# Editing a helical minibinder against a restriction endonuclease-like domain

A binder that covers a mixed protein surface has two chemical tasks. It must fit against the nonpolar groups, and it must offer new partners to the polar groups from which it displaces water. The site considered here, on a restriction endonuclease type II-like domain-containing protein from Ktedonobacteria, poses both: aromatic and aliphatic side chains lie beside a glutamate and stretches of accessible backbone.

Target sequence: MSTAPFTPPTSYIEDRFFSFWQKHDIPYQLIRQYQIGPYYADFAHPESHVVIEIDGKAYHSTPEQVARDQRRQDQLEQWGWTVIRFIGSQVYRDPVRTIYRARNTIERQLYI

Starting binder sequence: MKKKKRTEEERKELRKEAKRFIRRIHKAFRKFVRELAKEIPDKKEREKVKIELYQEYVKFVEIVLALVLA

All structures and binding effects described here are computed, not measured, and may be mistaken.

The 70-residue binder meets the target with two helices. Helix 1 presents mostly polar and basic side chains, several of them around target E47. Helix 2 lays a more hydrophobic face across target I31, Y34, I36, W79 and W81. Each variant is made from, and compared with, the working design, meaning the best design so far.

## Y54->K

Y54->K likely disfavors complex formation, and by a large margin. In the working design, binder Y54 on helix 2 rests against target P46 and E47. Lysine might seem a good partner for that glutamate, but the variant has no reliably predicted binding geometry. A plausible reason is that a flexible, charged chain cannot replace the broad surface that an aromatic ring offers to proline. Y54 stays.

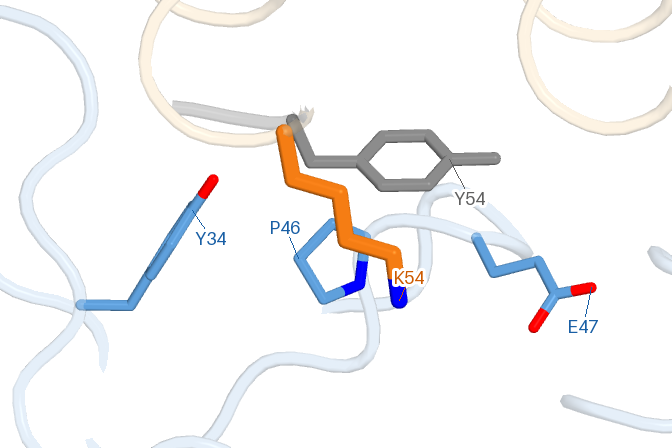
Y54->K overlaid on the working design's pose near target Y34, P46 and E47, with the old side chain gray, the new one orange and target residues blue. Only one of the repeated predictions is pictured each time, with dashes for its possible hydrogen bonds; some don't hold up in repeat predictions, and the text doesn't count them.

## Y54->I

For Y54->I, the predicted binding verdict is unfavorable. Isoleucine is nonpolar, which may explain why it costs less than lysine, but it is short and branched and probably cannot cover target P46 and E47 as tyrosine does. Its placement is too uncertain to assign new contacts. Hydrophobicity alone appears insufficient here, and the tyrosine is retained.

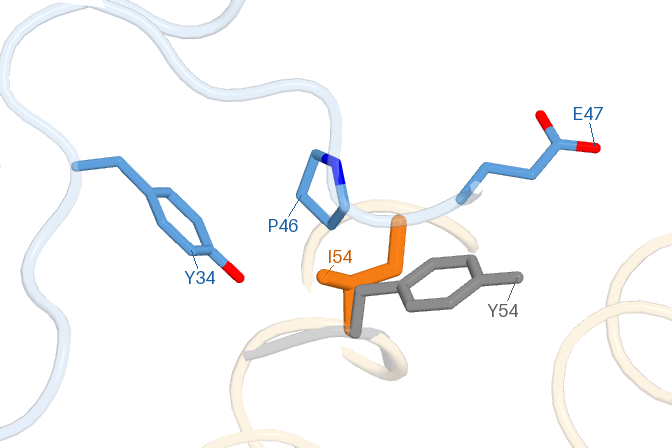
Y54->I overlaid on the working design's pose, with target Y34, P46 and E47.

## R30->D

R30->D, within the binding region of helix 1, is predicted to strongly disfavor binding to the target. Binder R30 donates a hydrogen bond to the backbone of target E47 and lies against both E47 and L110. Aspartate is much shorter, cannot donate that bond, and brings negative charge toward a glutamate. Any of these could explain why no dependable complex emerges. The edit is dropped.

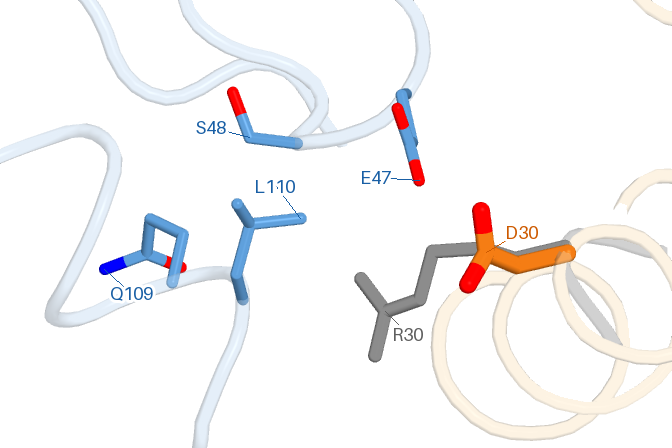
R30->D overlaid on the working design's pose, with target E47, S48, Q109 and L110.

## R30->Y

Here R30->Y sharply lowers predicted binding. Tyrosine is large and can donate a hydrogen bond, yet the variant finds no well-defined position on the target. Since tyrosine is neutral, charge repulsion cannot be the whole explanation at this position. The flexible reach and positive tip of arginine probably both suit the space by target E47 and L110, and R30 remains.

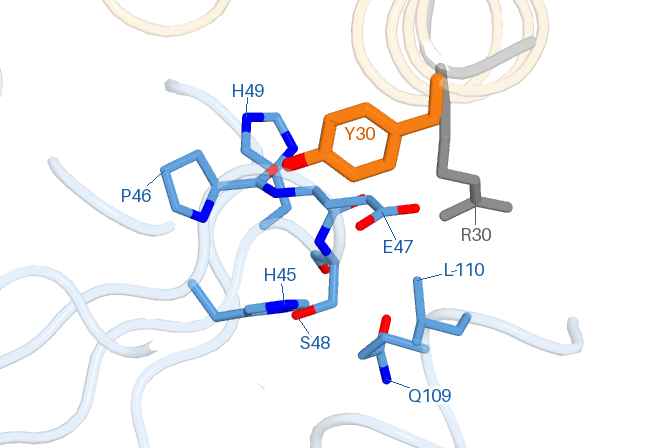
R30->Y overlaid on the working design's pose, with target H45 through H49, Q109 and L110.

## E62->P

If E62->P is applied to the binder, binding is expected to go up. Binder E62, on helix 2, hydrogen-bonds to the backbone of target G37 and touches target W79. Proline gives up the hydrogen bond and keeps the tryptophan contact.

Proline usually disturbs a helix because it lacks a backbone amide hydrogen. However, its nonpolar ring suits an aromatic neighbor, and it may spare the cost of partly burying a carboxylate. The contacts alone do not establish the cause. P62 enters the working design.

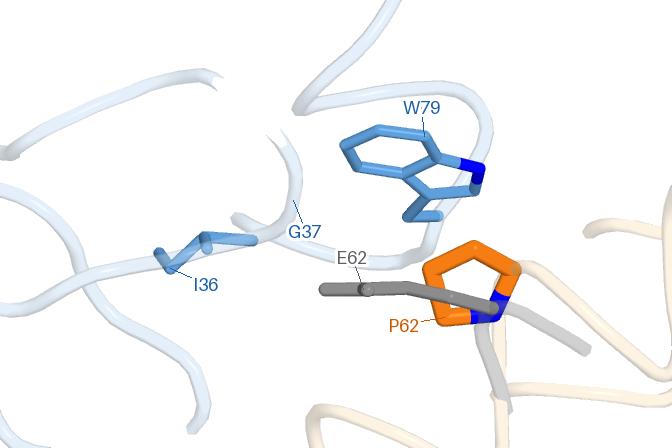
E62->P with target I36, G37 and W79.

## R30->E

R30->E likely disfavors complex formation to a large degree. Glutamate reaches farther than aspartate, but it still cannot donate arginine's hydrogen bond to the backbone of target E47, and the bound arrangement is again uncertain. With aspartate, tyrosine and glutamate all faring much worse, the simplest inference is that losing arginine is the main cost. The working design keeps R30.

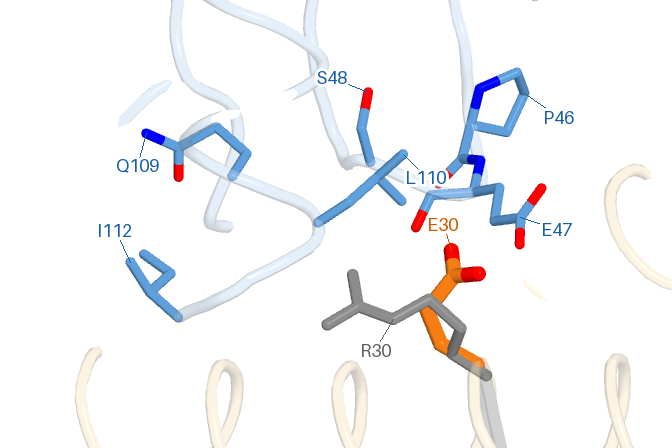
R30->E overlaid on the working design's pose, with target P46, E47, S48, Q109, L110 and I112.

## L65->M

For L65->M, the computed binding verdict is favorable. Binder L65, on helix 2, sits against target Q78 and W79, and methionine has the same partners. The gain may therefore come from a closer fit: methionine is unbranched and flexible, and its polarizable sulfur interacts well with aromatic rings. M65 is carried forward alongside P62.

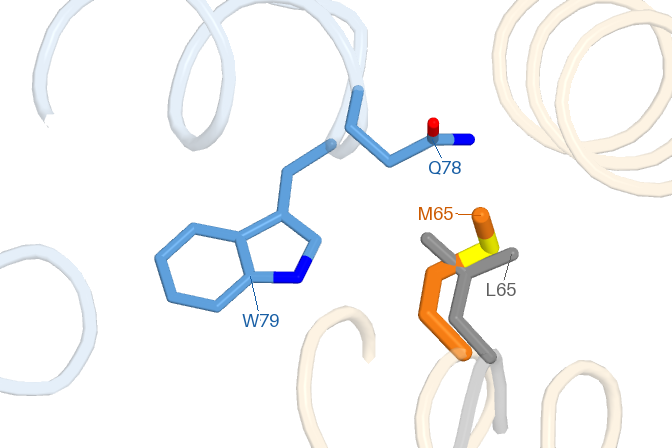
L65->M with target Q78 and W79.

## H26->Y

H26->Y, within the binding region of helix 1, is predicted to disfavor binding to the target. Binder H26 hydrogen-bonds to the backbone of target P46 and E47 while nestling against S48 and H49. Tyrosine keeps the bond to E47 and touches E47, S48 and H49, but loses the bond to P46.

One helical turn away, binder R30 also trades its backbone hydrogen bond with target E47 for one with target I112. The larger ring seems to disturb a shared polar network, so H26 is kept.

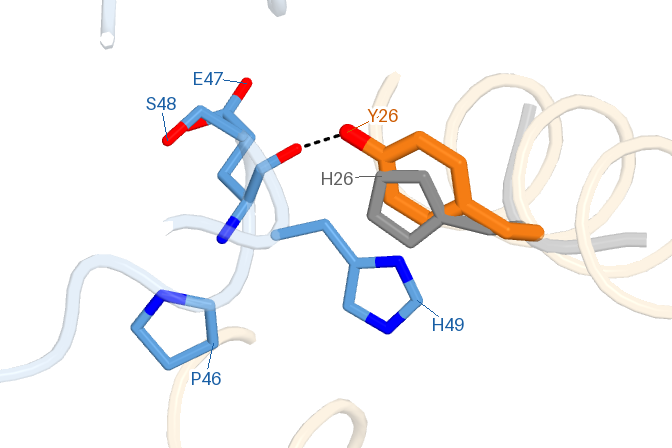
H26->Y with target P46, E47, S48 and H49.

## I51->S

Here I51->S lowers predicted binding. Binder I51, on helix 2, only grazes target Q29 and I31 in the working design, and serine makes no persistent contact at all. Even light nonpolar cover over target I31 may be useful, and serine's weaker preference for helices could add to the loss. I51 stays.

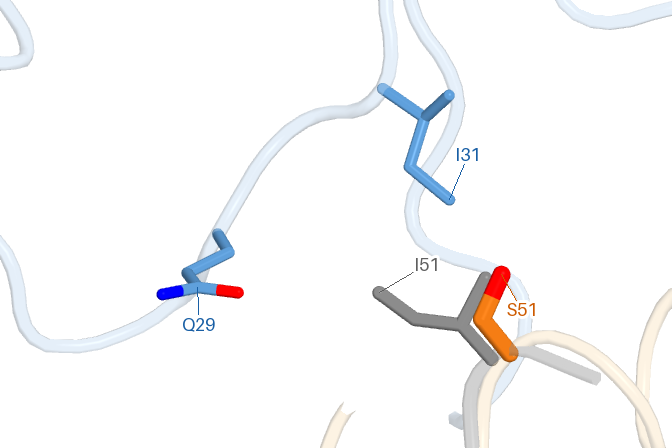
I51->S with target Q29 and I31.

## A18->E

If A18->E is applied to the binder, binding is expected to go down. Both alanine and glutamate at this helix 1 position make only marginal contact with target Q78. The differences appear elsewhere: binder H26 loses contact with target S48, and binder M65 with target Q78. The larger, charged side chain may shift how the helices sit on the target. The alanine is retained.

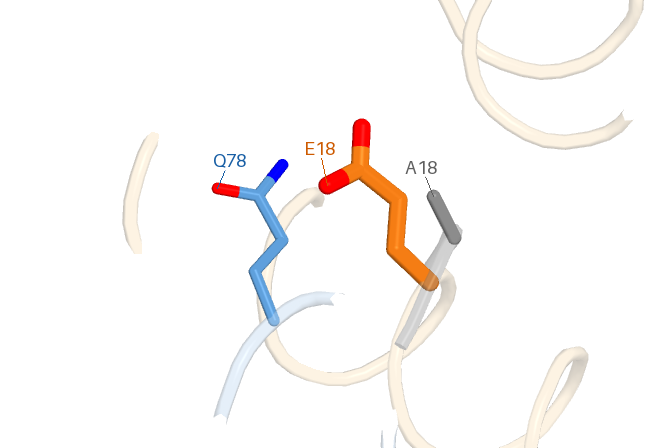
A18->E with target Q78.

## V61->I

V61->I likely leaves complex formation about unaffected. Either side chain at this helix 2 position leans on target W79, although binder Y57 loses its contact with target H49 in the variant. The site appears to accommodate an extra carbon without rewarding it, and the working design keeps V61.

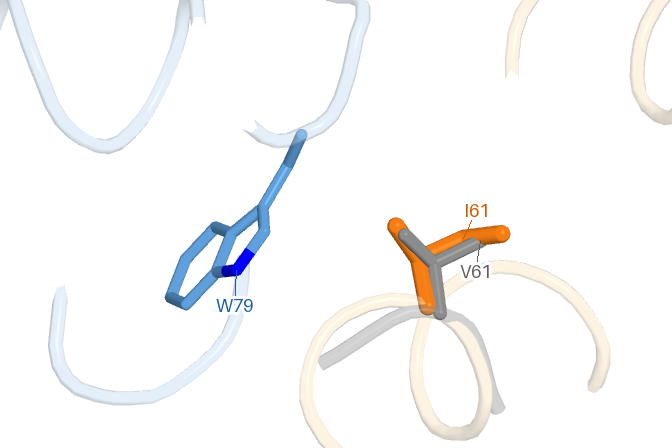
V61->I with target W79.

## H26->P

For H26->P, the predicted binding verdict is strongly unfavorable. Proline cannot reproduce histidine's hydrogen bonds to the backbone of target P46 and E47, and no trustworthy bound structure results. It may also distort helix 1 just ahead of binder R30. Position 62, by comparison, lies nearer the end of the binder and gives proline a tryptophan to rest on, which may explain the different response. H26 remains.

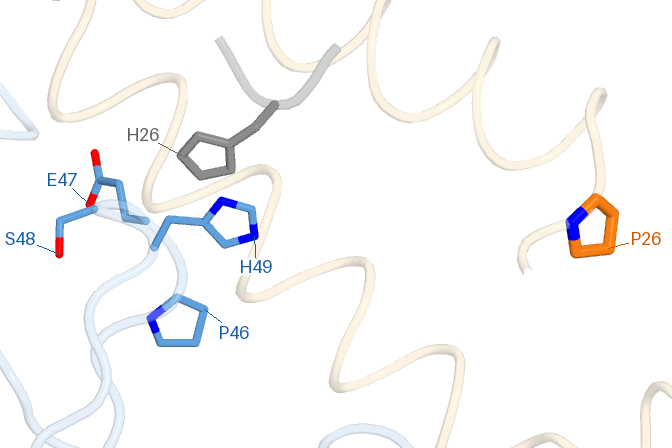
H26->P overlaid on the working design's pose, with target P46, E47, S48 and H49.

## K27->R

K27->R, within the binding region of helix 1, has a roughly neutral influence on modelled binding. Binder K27 lies against I112, the last residue of the target sequence, whereas arginine only brushes it. Both side chains are long and positive, which may be enough at this position. K27 is kept.

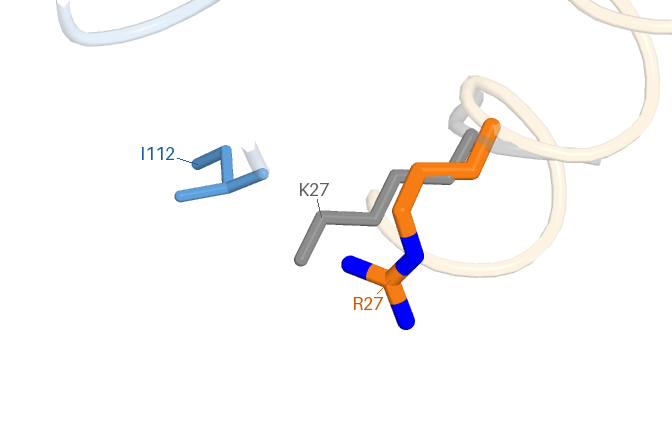
K27->R with target I112.

## L67->E

Here L67->E raises predicted binding. Position 67 is near the end of helix 2, and neither leucine nor glutamate holds a lasting contact with the target. The new interactions arise on helix 1, where binder R23 now meets target G80 and hydrogen-bonds to target T82.

The effect is presumably indirect. Glutamate may suit the surface of this lysine- and arginine-rich binder better than leucine, or alter how its helices settle together, but the contacts do not reveal a mechanism. E67 joins P62 and M65 in the working design.

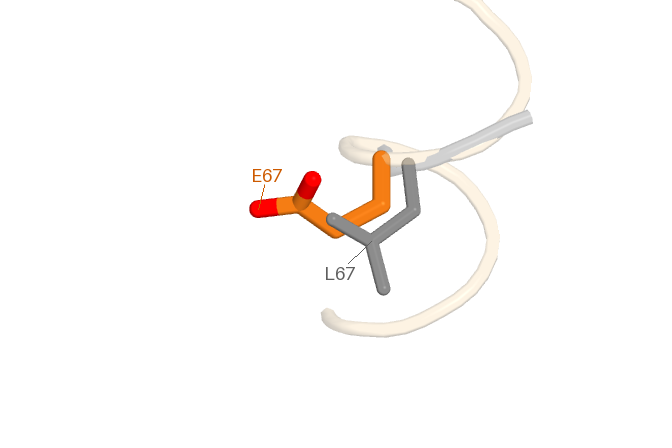
L67->E, with no target residue close enough to be drawn.

## I51->L

If I51->L is applied to the binder, binding is expected to stay about flat. Leucine preserves the contact with target I31, while binder R23 loses its contact with target G80. Taken with the serine variant, this suggests that position 51 benefits from nonpolar bulk but is tolerant about branching. The working design retains I51.

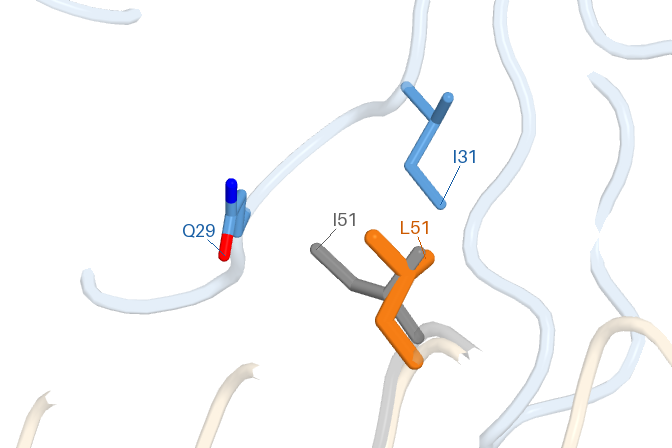
I51->L with target Q29 and I31.

## R34->K

R34->K likely leaves complex formation essentially unchanged. Binder R34, on helix 1, forms a salt bridge with target E47, whereas lysine finds no consistent partner. Binder R23 also loses its contacts with target G80 and T82, and binder K27 no longer lies against target I112. These losses do not explain a neutral result, and they suggest that some visible contacts contribute little. With no gain from the edit, R34 stays.

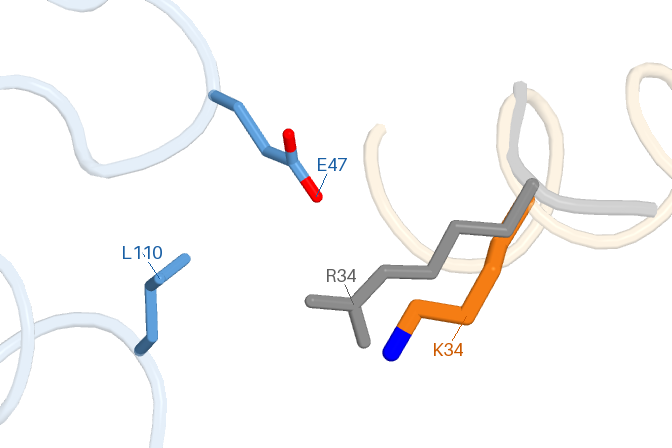
R34->K with target E47 and L110.

## The resulting design

The best design of the series carries E62->P, L65->M and L67->E, and its predicted binding is far better than that of the starting binder. Its interface is modelled with confidence.

Final binder sequence: MKKKKRTEEERKELRKEAKRFIRRIHKAFRKFVRELAKEIPDKKEREKVKIELYQEYVKFVPIVMAEVLA

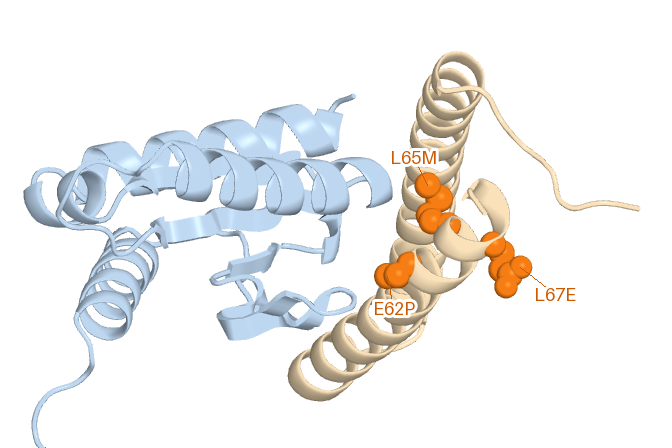
The whole final complex, with the target pale blue, the binder pale orange, and the side chains from E62->P, L65->M and L67->E as orange spheres.

## What this target wants from a binder

The predictions favor a specific set of partners for the target segment from P46 to H49. Binder H26 and R30 supply hydrogen bonds to its backbone, and binder Y54 sets an aromatic ring against target P46 and E47. Every replacement tried at these positions lowers predicted binding. The ones most to avoid are proline at 26, an acid or tyrosine at 30, and lysine at 54.

Along helix 2, the predictions favor nonpolar side chains: isoleucine or leucine over serine at 51 and, around target W79, valine or isoleucine at 61, proline over glutamate at 62, and methionine over leucine at 65. Binder V58 contacts target Y34, I36 and W81, although no variant tests its importance.

Elsewhere on the binder, lysine and arginine serve about equally at 27 and 34. Positions with little or no target contact still deserve individual attention, since the predictions favor alanine over glutamate at 18, but glutamate over leucine at 67.